# Shaping a minibinder for holo-[acyl-carrier-protein] synthase

A single tryptophan stands among the aromatic, aliphatic and charged side chains of this site on holo-[acyl-carrier-protein] synthase from Alphaproteobacteria. The binder facing it is a helical miniprotein of 92 residues. All structures and binding effects described here are computed, and none has been measured.

Target sequence: MIFGVGTDIIDTNRINKLLNKYNDKFIKRIFGSNEIGLLNKKKIIDNFLAKRFAGKEATWKALCSKRGDGLNFREIEILNNQEGKPYLFFSGKTKDYITFKEKSLGADLKFDISLSDEPPYALAFVVISLAPIKKVLHKN

Starting binder: DDDDDDDDDADFENRNLAKMIVLAILILIDDGSDDEEAEEVVEEELEEVENIDEFIRVFEFAVRYAEFISDDPDEADRVINILLRVKDRYLS

Structure prediction before any mutation:
């Protein structure tokens, strides 16, 4: 069952402008330490950052979160597994919010993300589905 | 974010400009800049927006985005006040 869907498109030139003016201050404000660790392996930094910035926004939209719910972009990280596939990693207050949602729903939230780009645009698409974790506690 | 169904090209650019402005303010605040420095950056980003309807939409998007991206109400209020002071100067 689909809990939520989010998509976002960003102009990579806007990310480049922030990078050129603020450099590591921009990176450290928006990206988490695990994402920053991935940058050391990339030739095209602006495209990498733009796709992940779009991913953070798409994730927020998919959660249907209210303003002030304590979501922080550094806490929504888009990382890669050993096969290079992107996945979402949550920390801090953002993880607490997701855990609260899961308890309220009685189900786990499964996050799937896809990233794409067609210069100068970067796109992210996030699907959140409900995964059953509890059936009937009293029958155990 | 409640404004993502029907984008024309102008609204897409206005939303992206608004996001960039808010991010610039947040970075400047983290770096210890005062509000006047942040206001000057906002004014520079808006120099090419000549249509008053687009100008108003950029500020509307920016205020909503500041409330969205900040997990600290005092930070959000500071960003919004910077935006409103620039808006008031421009429209006066």
């Amino acid at each position: 069952m689909i809990f939520g869907v989010g998509t976002d498109i960003i102009d990579t030139n806007r990310i480049n402008k922030l990078l050129n003016k603020y450099n590591d201050k921009f990176i450290k404000r928006i990206f988490g330490s695990n994402e920053i660790g991935l940058l050391n392996k990339k030739k095209i930094i602006d495209n990498f950052l733009a796709k992940r910035f779009a991913g953070k926004e798409a994730t927020w939209k998919a959660l249907c979160s209210k303003r002030g719910d304590g979501l922080n972009f550094r806490e929504i990280e888009i990382l890669n597994n050993q096969e290079g596939k992107p996945y979402l990693f949550f920390s801090g207050k953002t993880k607490d919010y997701i855990t609260f949602k899961e308890k309220s729903l009685g189900a786990d939230l499964k996050f799937d993300i896809s990233l794409s780009d067609e210069p100068p645009y970067a796109l992210a698409f996030v699907v959140i589905s409900l995964a059953p974790i509890k059936k009937v506690l009293h029958k155990n | 974010d409640d404004d993502d169904d029907d984008d024309d090209d102008a609204d897409f650019e206005n939303r992206n400009l608004a996001k960039m402005i808010v991010l610039a303010i947040l970075i400047l605040i983290d770096d210890g800049s005062d509000d006047e420095e942040a206001e000057e950056v906002v004014e520079e980003e808006l120099e090419e927006v000549e249509n008053i309807d687009e100008f108003i939409r950029v500020f509307e998007f920016a205020v909503r985005y500041a409330e969205f991206i900040s997990d600290d109400p005092d930070e959000a209020d500071r960003v919004i006040n910077i935006l409103l002071r620039v808006k008031d100067r421009y429209l006066s």

Each round applies several mutations to the best design so far. Mutated positions always belong to the binder.

## The first helix and the target's Y22

Round 1 makes F12V+I27D+Y65A. F12 rests on the target's I9 and Y121, I27 lies against its Y22, K25, F26 and R29, and Y65 hydrogen bonds to its E57. It seems from the prediction that this variant binds far less strongly than the starting design, which stays. No reliable bound structure emerges, so there are no new contacts to read. Shrinking two aromatic side chains while putting a charge in a largely nonpolar spot may remove too much at once.

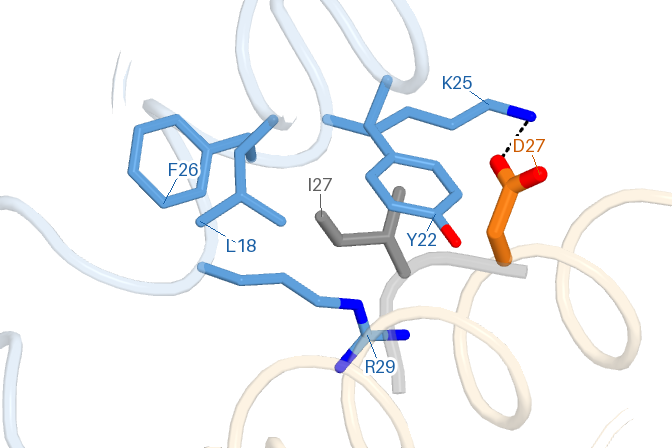
I27D beside the target's Y22, K25, F26 and R29, with the old side chain gray, the new one orange and target residues blue. Each close-up shows one of several predicted models, with close polar atoms joined by dashes; only those that persist from model to model count as bonds in the text.

Round 2 makes D1S+A24V. D1 only grazes the target's K61, while A24 sits against its Y22. Predicted binding is essentially unaffected, and the starting design remains. S1 is just as peripheral, and V24 keeps the Y22 contact. Elsewhere, the binder's L28 leaves that tyrosine and its E44 loses a salt bridge to the target's K21. Valine appears to fit without adding anything useful.

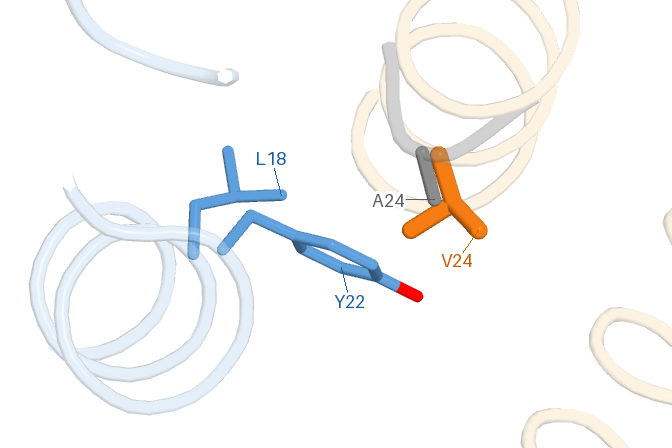
A24V with the target's L18 and Y22.

Round 3 makes D1M+K19N+L23I. Beyond D1's glancing contact, K19 forms salt bridges with the target's D8 and E57, and L23 nestles against its L18, I30 and F53. Carrying these mutations, the binder is about unchanged in modelled binding, and they are dropped. M1 finds no lasting partner and N19 gives up the salt bridges, while I23 keeps the leucine's neighbors and adds the target's F26. Either the bridges contribute little here or the added packing offsets their loss.

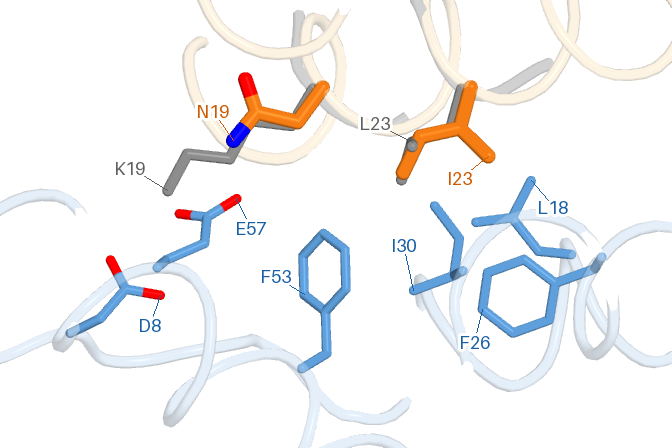
L23I and K19N with the target's D8, L18, F26, I30, F53 and E57.

Round 4 makes L23P+I27V+F68N. L23 and I27 cover the target's hydrophobic patch around L18 and F26, and F68 leans on its W60 and F73. The computed verdict is unfavorable, leaving the starting design in place. P23 and V27 still cover the patch. N68 hydrogen bonds to W60 but loses F73, and the binder's K19 parts from the target's E57. Proline is a likely culprit, since it lacks the backbone NH that a helix needs, but the round does not isolate it.

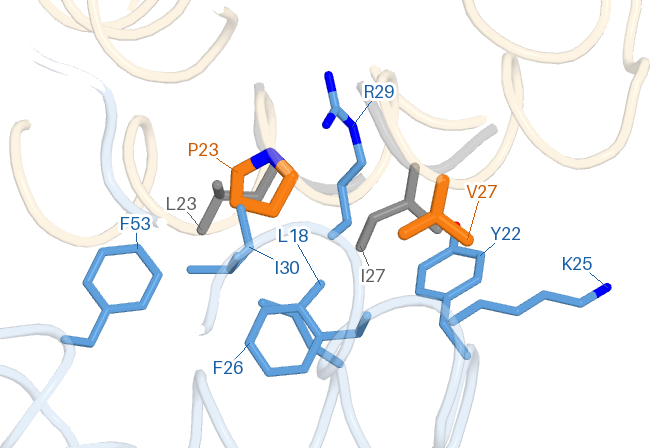
I27V and L23P with the target's L18, Y22, F26, I30 and F53.

## The third helix and the loop beyond it

Round 5 makes N16S+F68R. N16 brushes the target's I9, I10, D11 and R14, and F68 contacts its W60 and F73. It seems that this variant binds more strongly in the model, and it becomes the best design so far. S16 settles against R14. R68 stays on W60 and forms a salt bridge with the target's E57, despite lying near its positive K61. Arginine plausibly suits this spot because it can lie along a ring and still reach an acid, although S16 may share the credit.

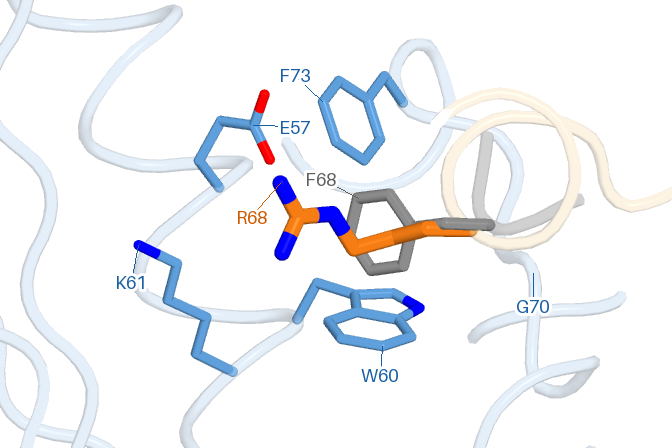
F68R with the target's E57, W60, K61 and F73.

Round 6 makes L23Y+D71N. L23 touches the target's L18, I30 and F53. D71 rests on the target's L71 and N72, close to the like charge of its E75. Predicted binding suffers, so the round 5 design stays. N71 hydrogen bonds to that glutamate, but Y23 trades L18 for the target's F73, and the binder's R68 loses its bridge to E57. The bulky tyrosine may shift the binder enough to outweigh the relief of charge repulsion.

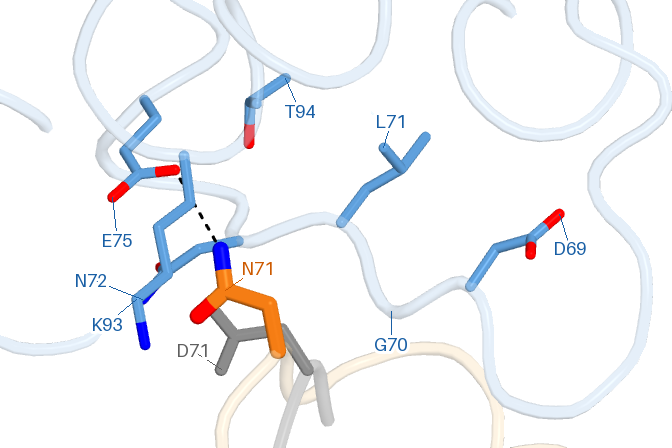
D71N with the target's G70, L71, N72, E75 and K93.

## Along the first helix

Round 7 makes E13F+L26W+D31Y. E13 and D31 form salt bridges with the target's R14 and K25 respectively, and L26 lies on its R29. With these mutations the binder is impaired in computed binding, and none is kept. F13 and Y31 touch the same partners without pairing with their charges, while W26 extends to the target's I30 and F73. The added aromatic surface apparently fails to replace the salt bridges.

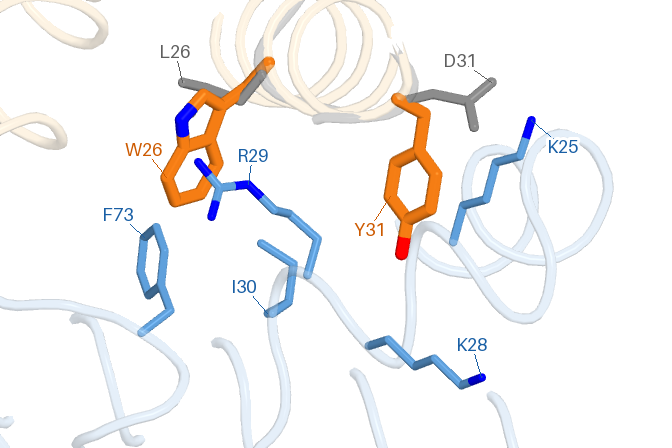
L26W and D31Y with the target's K25, R29, I30 and F73.

Round 8 makes F12R+Y65M. F12 covers the target's I9 and Y121, and Y65 hydrogen bonds to its E57. The predicted verdict is unfavorable, and the round 5 design holds. R12 makes no stable contact, and M65 hardly reaches E57. The binder's D71 gains salt bridges to the target's R29 and R74, but these evidently do not compensate. A flexible, charged side chain is probably a poor substitute for a ring on a nonpolar surface.

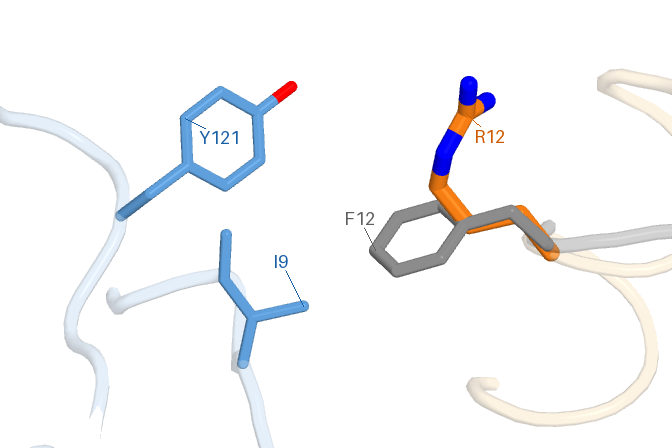
F12R with the target's I9 and Y121.

Round 9 makes F12L+K19R+E45K. F12 again starts on the target's I9 and Y121. K19 pairs with the target's D8 while lying near its K61, and E45 pairs with its K17. It seems that this variant is modelled to bind less strongly than the best design so far, so it is set aside. R19 bridges both D8 and E57 and hydrogen bonds to the backbone of I9, yet L12 and K45 lose touch with the target. Even hydrophobic leucine fails to hold phenylalanine's contacts, suggesting that the ring's reach matters, though the charge reversal could also contribute.

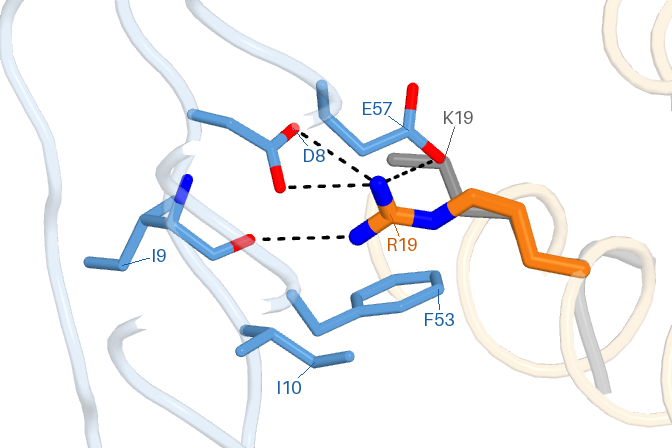
K19R with the target's D8, I9, I10, F53 and E57.

Round 10 makes M20L+I27F. M20 stretches across the target's R14, K17 and L18, and I27 meets its Y22, K25, F26 and R29. Predicted binding suffers badly, and the round 5 design remains. L20 retains only L18. F27 spreads onto the target's L18 and I30, while the binder's L23 loses I30. The ring may crowd its neighbor, and the branched leucine may lack methionine's reach.

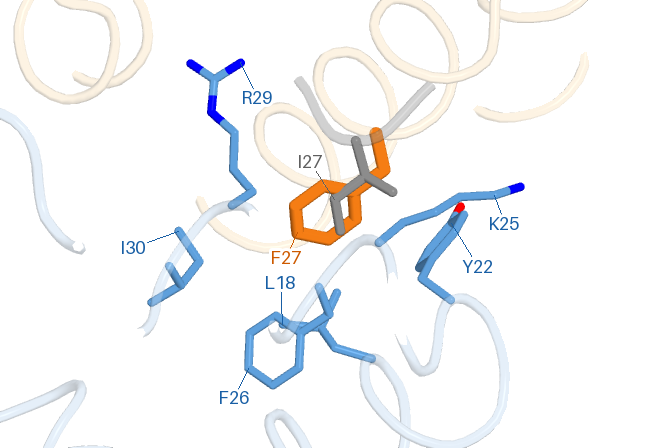
I27F with the target's L18, Y22, F26, R29 and I30.

## The surface around the target's F53

Round 11 makes L23A+I27V+Y65F. L23 contacts the target's L18, I30 and F53, I27 sits by its Y22 and F26, and Y65 offers its hydroxyl to the target's E57. Carrying these mutations, the binder is improved in predicted binding and becomes the best design so far. A23 touches only L18, V27 keeps the isoleucine's partners, and F65 lies against the target's F53, E57 and F73. Farther along, the binder's F12 gains the target's I10, and S16 hydrogen bonds to the backbone of the target's D11. Smaller side chains may let the first helix seat more closely. I27V also appears in round 4, so its effect cannot be judged apart from its companions.

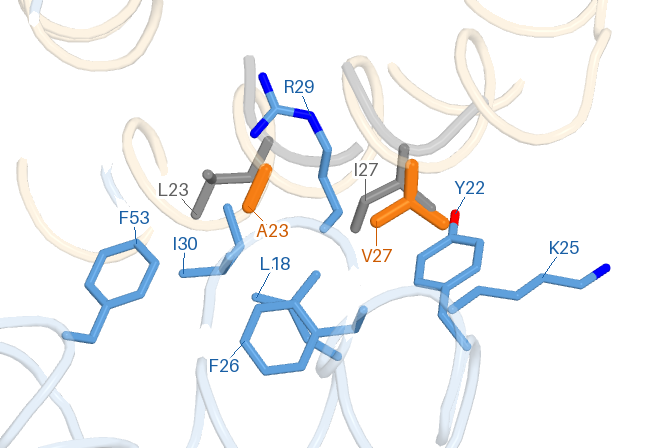
I27V and L23A with the target's L18, Y22, F26, I30 and F53.

Round 12 makes A23L+F65Y+I69F. A23 touches the target's L18, F65 its F53, E57 and F73, and I69 also its F73. The computed verdict is strongly unfavorable, so the round 11 design stays. L23 and Y65 recover their earlier contacts, and F69 remains on F73. However, the binder's F12 loses the target's I10 and D11, and S16 loses its backbone hydrogen bond. This reversal supports the idea that bulk in the middle of the interface unseats the helix, though any of the three mutations could be responsible.

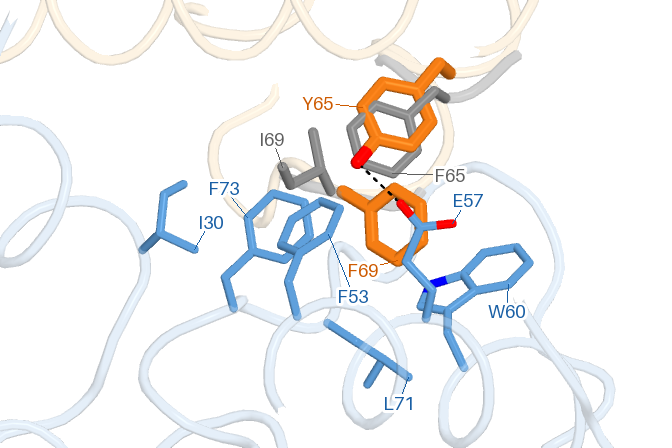
F65Y and I69F with the target's I30, F53, E57 and F73.

## The basic rim and its neighbors

Round 13 makes D5Q+E45D+E48R. D5 has no regular partner, E45 forms salt bridges with the target's K17 and K21, and E48 forms one with its R14. It seems that this variant binds far less strongly in the prediction, and it is discarded. Q5 and the shortened D45 make no lasting contact, R48 brings a positive charge near K17, and the binder's S16 lets go of the target's D11. Losing acidic partners for this basic rim while adding repulsion is the likely cost.

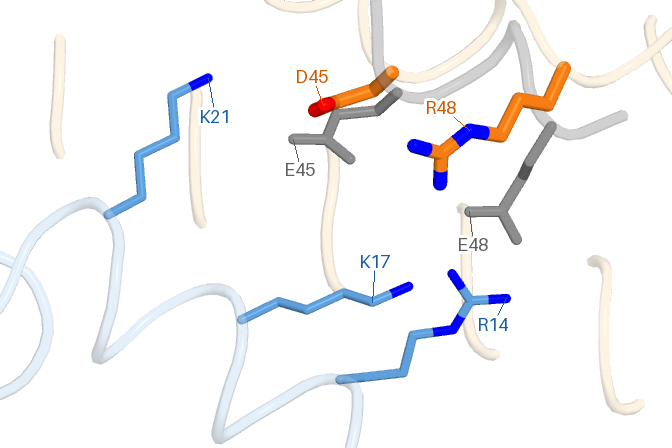
E45D and E48R with the target's R14, K17 and K21.

Round 14 makes M20Q+A24S+F65S. M20 spans the target's R14, K17 and L18, A24 meets its Y22, and F65 covers its F53, E57 and F73. Modelled binding improves, giving a new best design so far. Q20 keeps methionine's contacts and adds a hydrogen bond to R14, S24 stays on Y22, and S65 has no steady partner. The binder's K19 now hydrogen bonds to the backbone of the target's I9, A23 reaches the target's F26, and E48 pairs with K17 as E45 gives up its bridges. Glutamine plausibly supplies length with a useful polar tip. An aromatic residue at 65 appears dispensable in this setting.

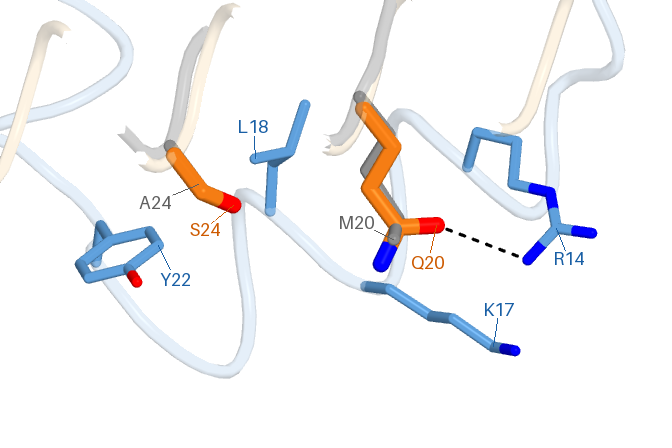
M20Q and A24S with the target's R14, K17, L18 and Y22.

Round 15 makes Q20F+D31S+I69V. Q20 hydrogen bonds to the target's R14, and D31 pairs with its K25. I69 rests on the target's F53 and F73, with a backbone hydrogen bond to its R29. So mutated, the binder is severely impaired in predicted binding, and the round 14 design stands. F20 keeps the packing without the hydrogen bond, S31 scarcely reaches K25, and V69 retains only F73. The binder's E13 and E44 also lose salt bridges, although E45 regains its own. Several losses probably add up.

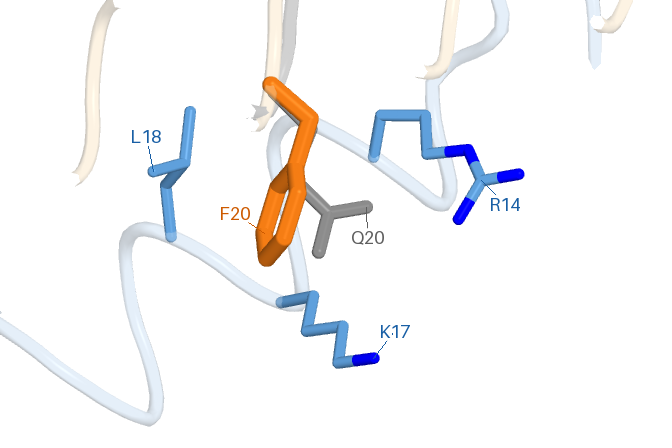
Q20F with the target's R14, K17 and L18.

Round 16 makes S24M+D71L+D77E. S24 sits against the target's Y22, D71 bridges its R29 and R74, and D77 pairs with its R67. The predicted verdict is strongly unfavorable, and the mutations are rejected. M24 spreads onto the target's L18 and K21, but the binder's L71 cannot form salt bridges, and E77 loses R67 despite keeping its charge. Broken arginine pairings, perhaps with crowding at 24, offer a likely explanation.

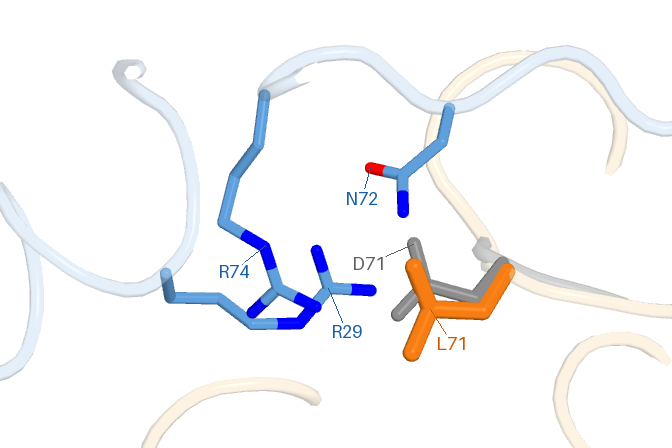
D71L with the target's R29, N72 and R74.

## What the target wants

The overall best is the round 14 design, carrying N16S+M20Q+L23A+A24S+I27V+Y65S+F68R. It is predicted to bind far better than the starting design, with a confidently modelled interface.

Final binder: DDDDDDDDDADFENRSLAKQIVASILVLIDDGSDDEEAEEVVEEELEEVENIDEFIRVFEFAVRSAERISDDPDEADRVINILLRVKDRYLS

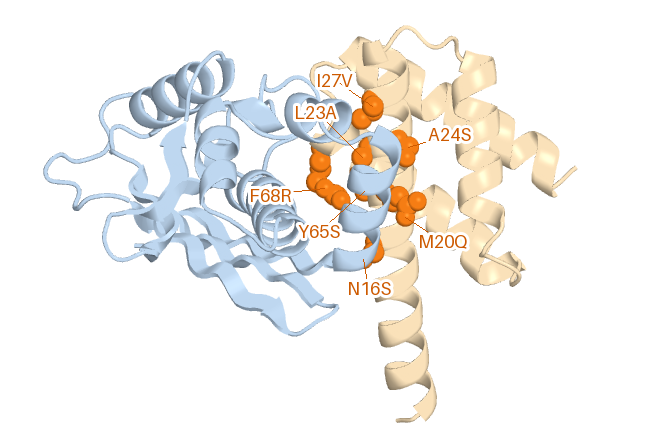
The final complex, with the target pale blue, the binder pale orange and side chains that differ from the start shown as orange spheres.

Because mutations arrive in groups, each positional preference is an inference. The predictions favor a first helix anchored by F12 on the target's I9 and Y121. A small serine at 16 hydrogen bonds to the target's backbone, and a long, polar glutamine at 20 reaches its R14. Compact residues at 23, 24 and 27 suit the patch formed by the target's L18, Y22 and F26. On the third helix, the predictions favor arginine at 68 for the target's W60 and E57, and isoleucine at 69 for its F53 and F73, while position 65 can be small.

Around this core, they favor acids facing the target's basic residues: the binder's E13 and E48 toward R14, D31 toward K25, D71 toward R29 and R74, and D77 toward R67. They argue against replacing F12, putting proline or large side chains in the middle of the first helix, placing a charge at 27, and trading the rim's salt bridges for hydrophobic bulk.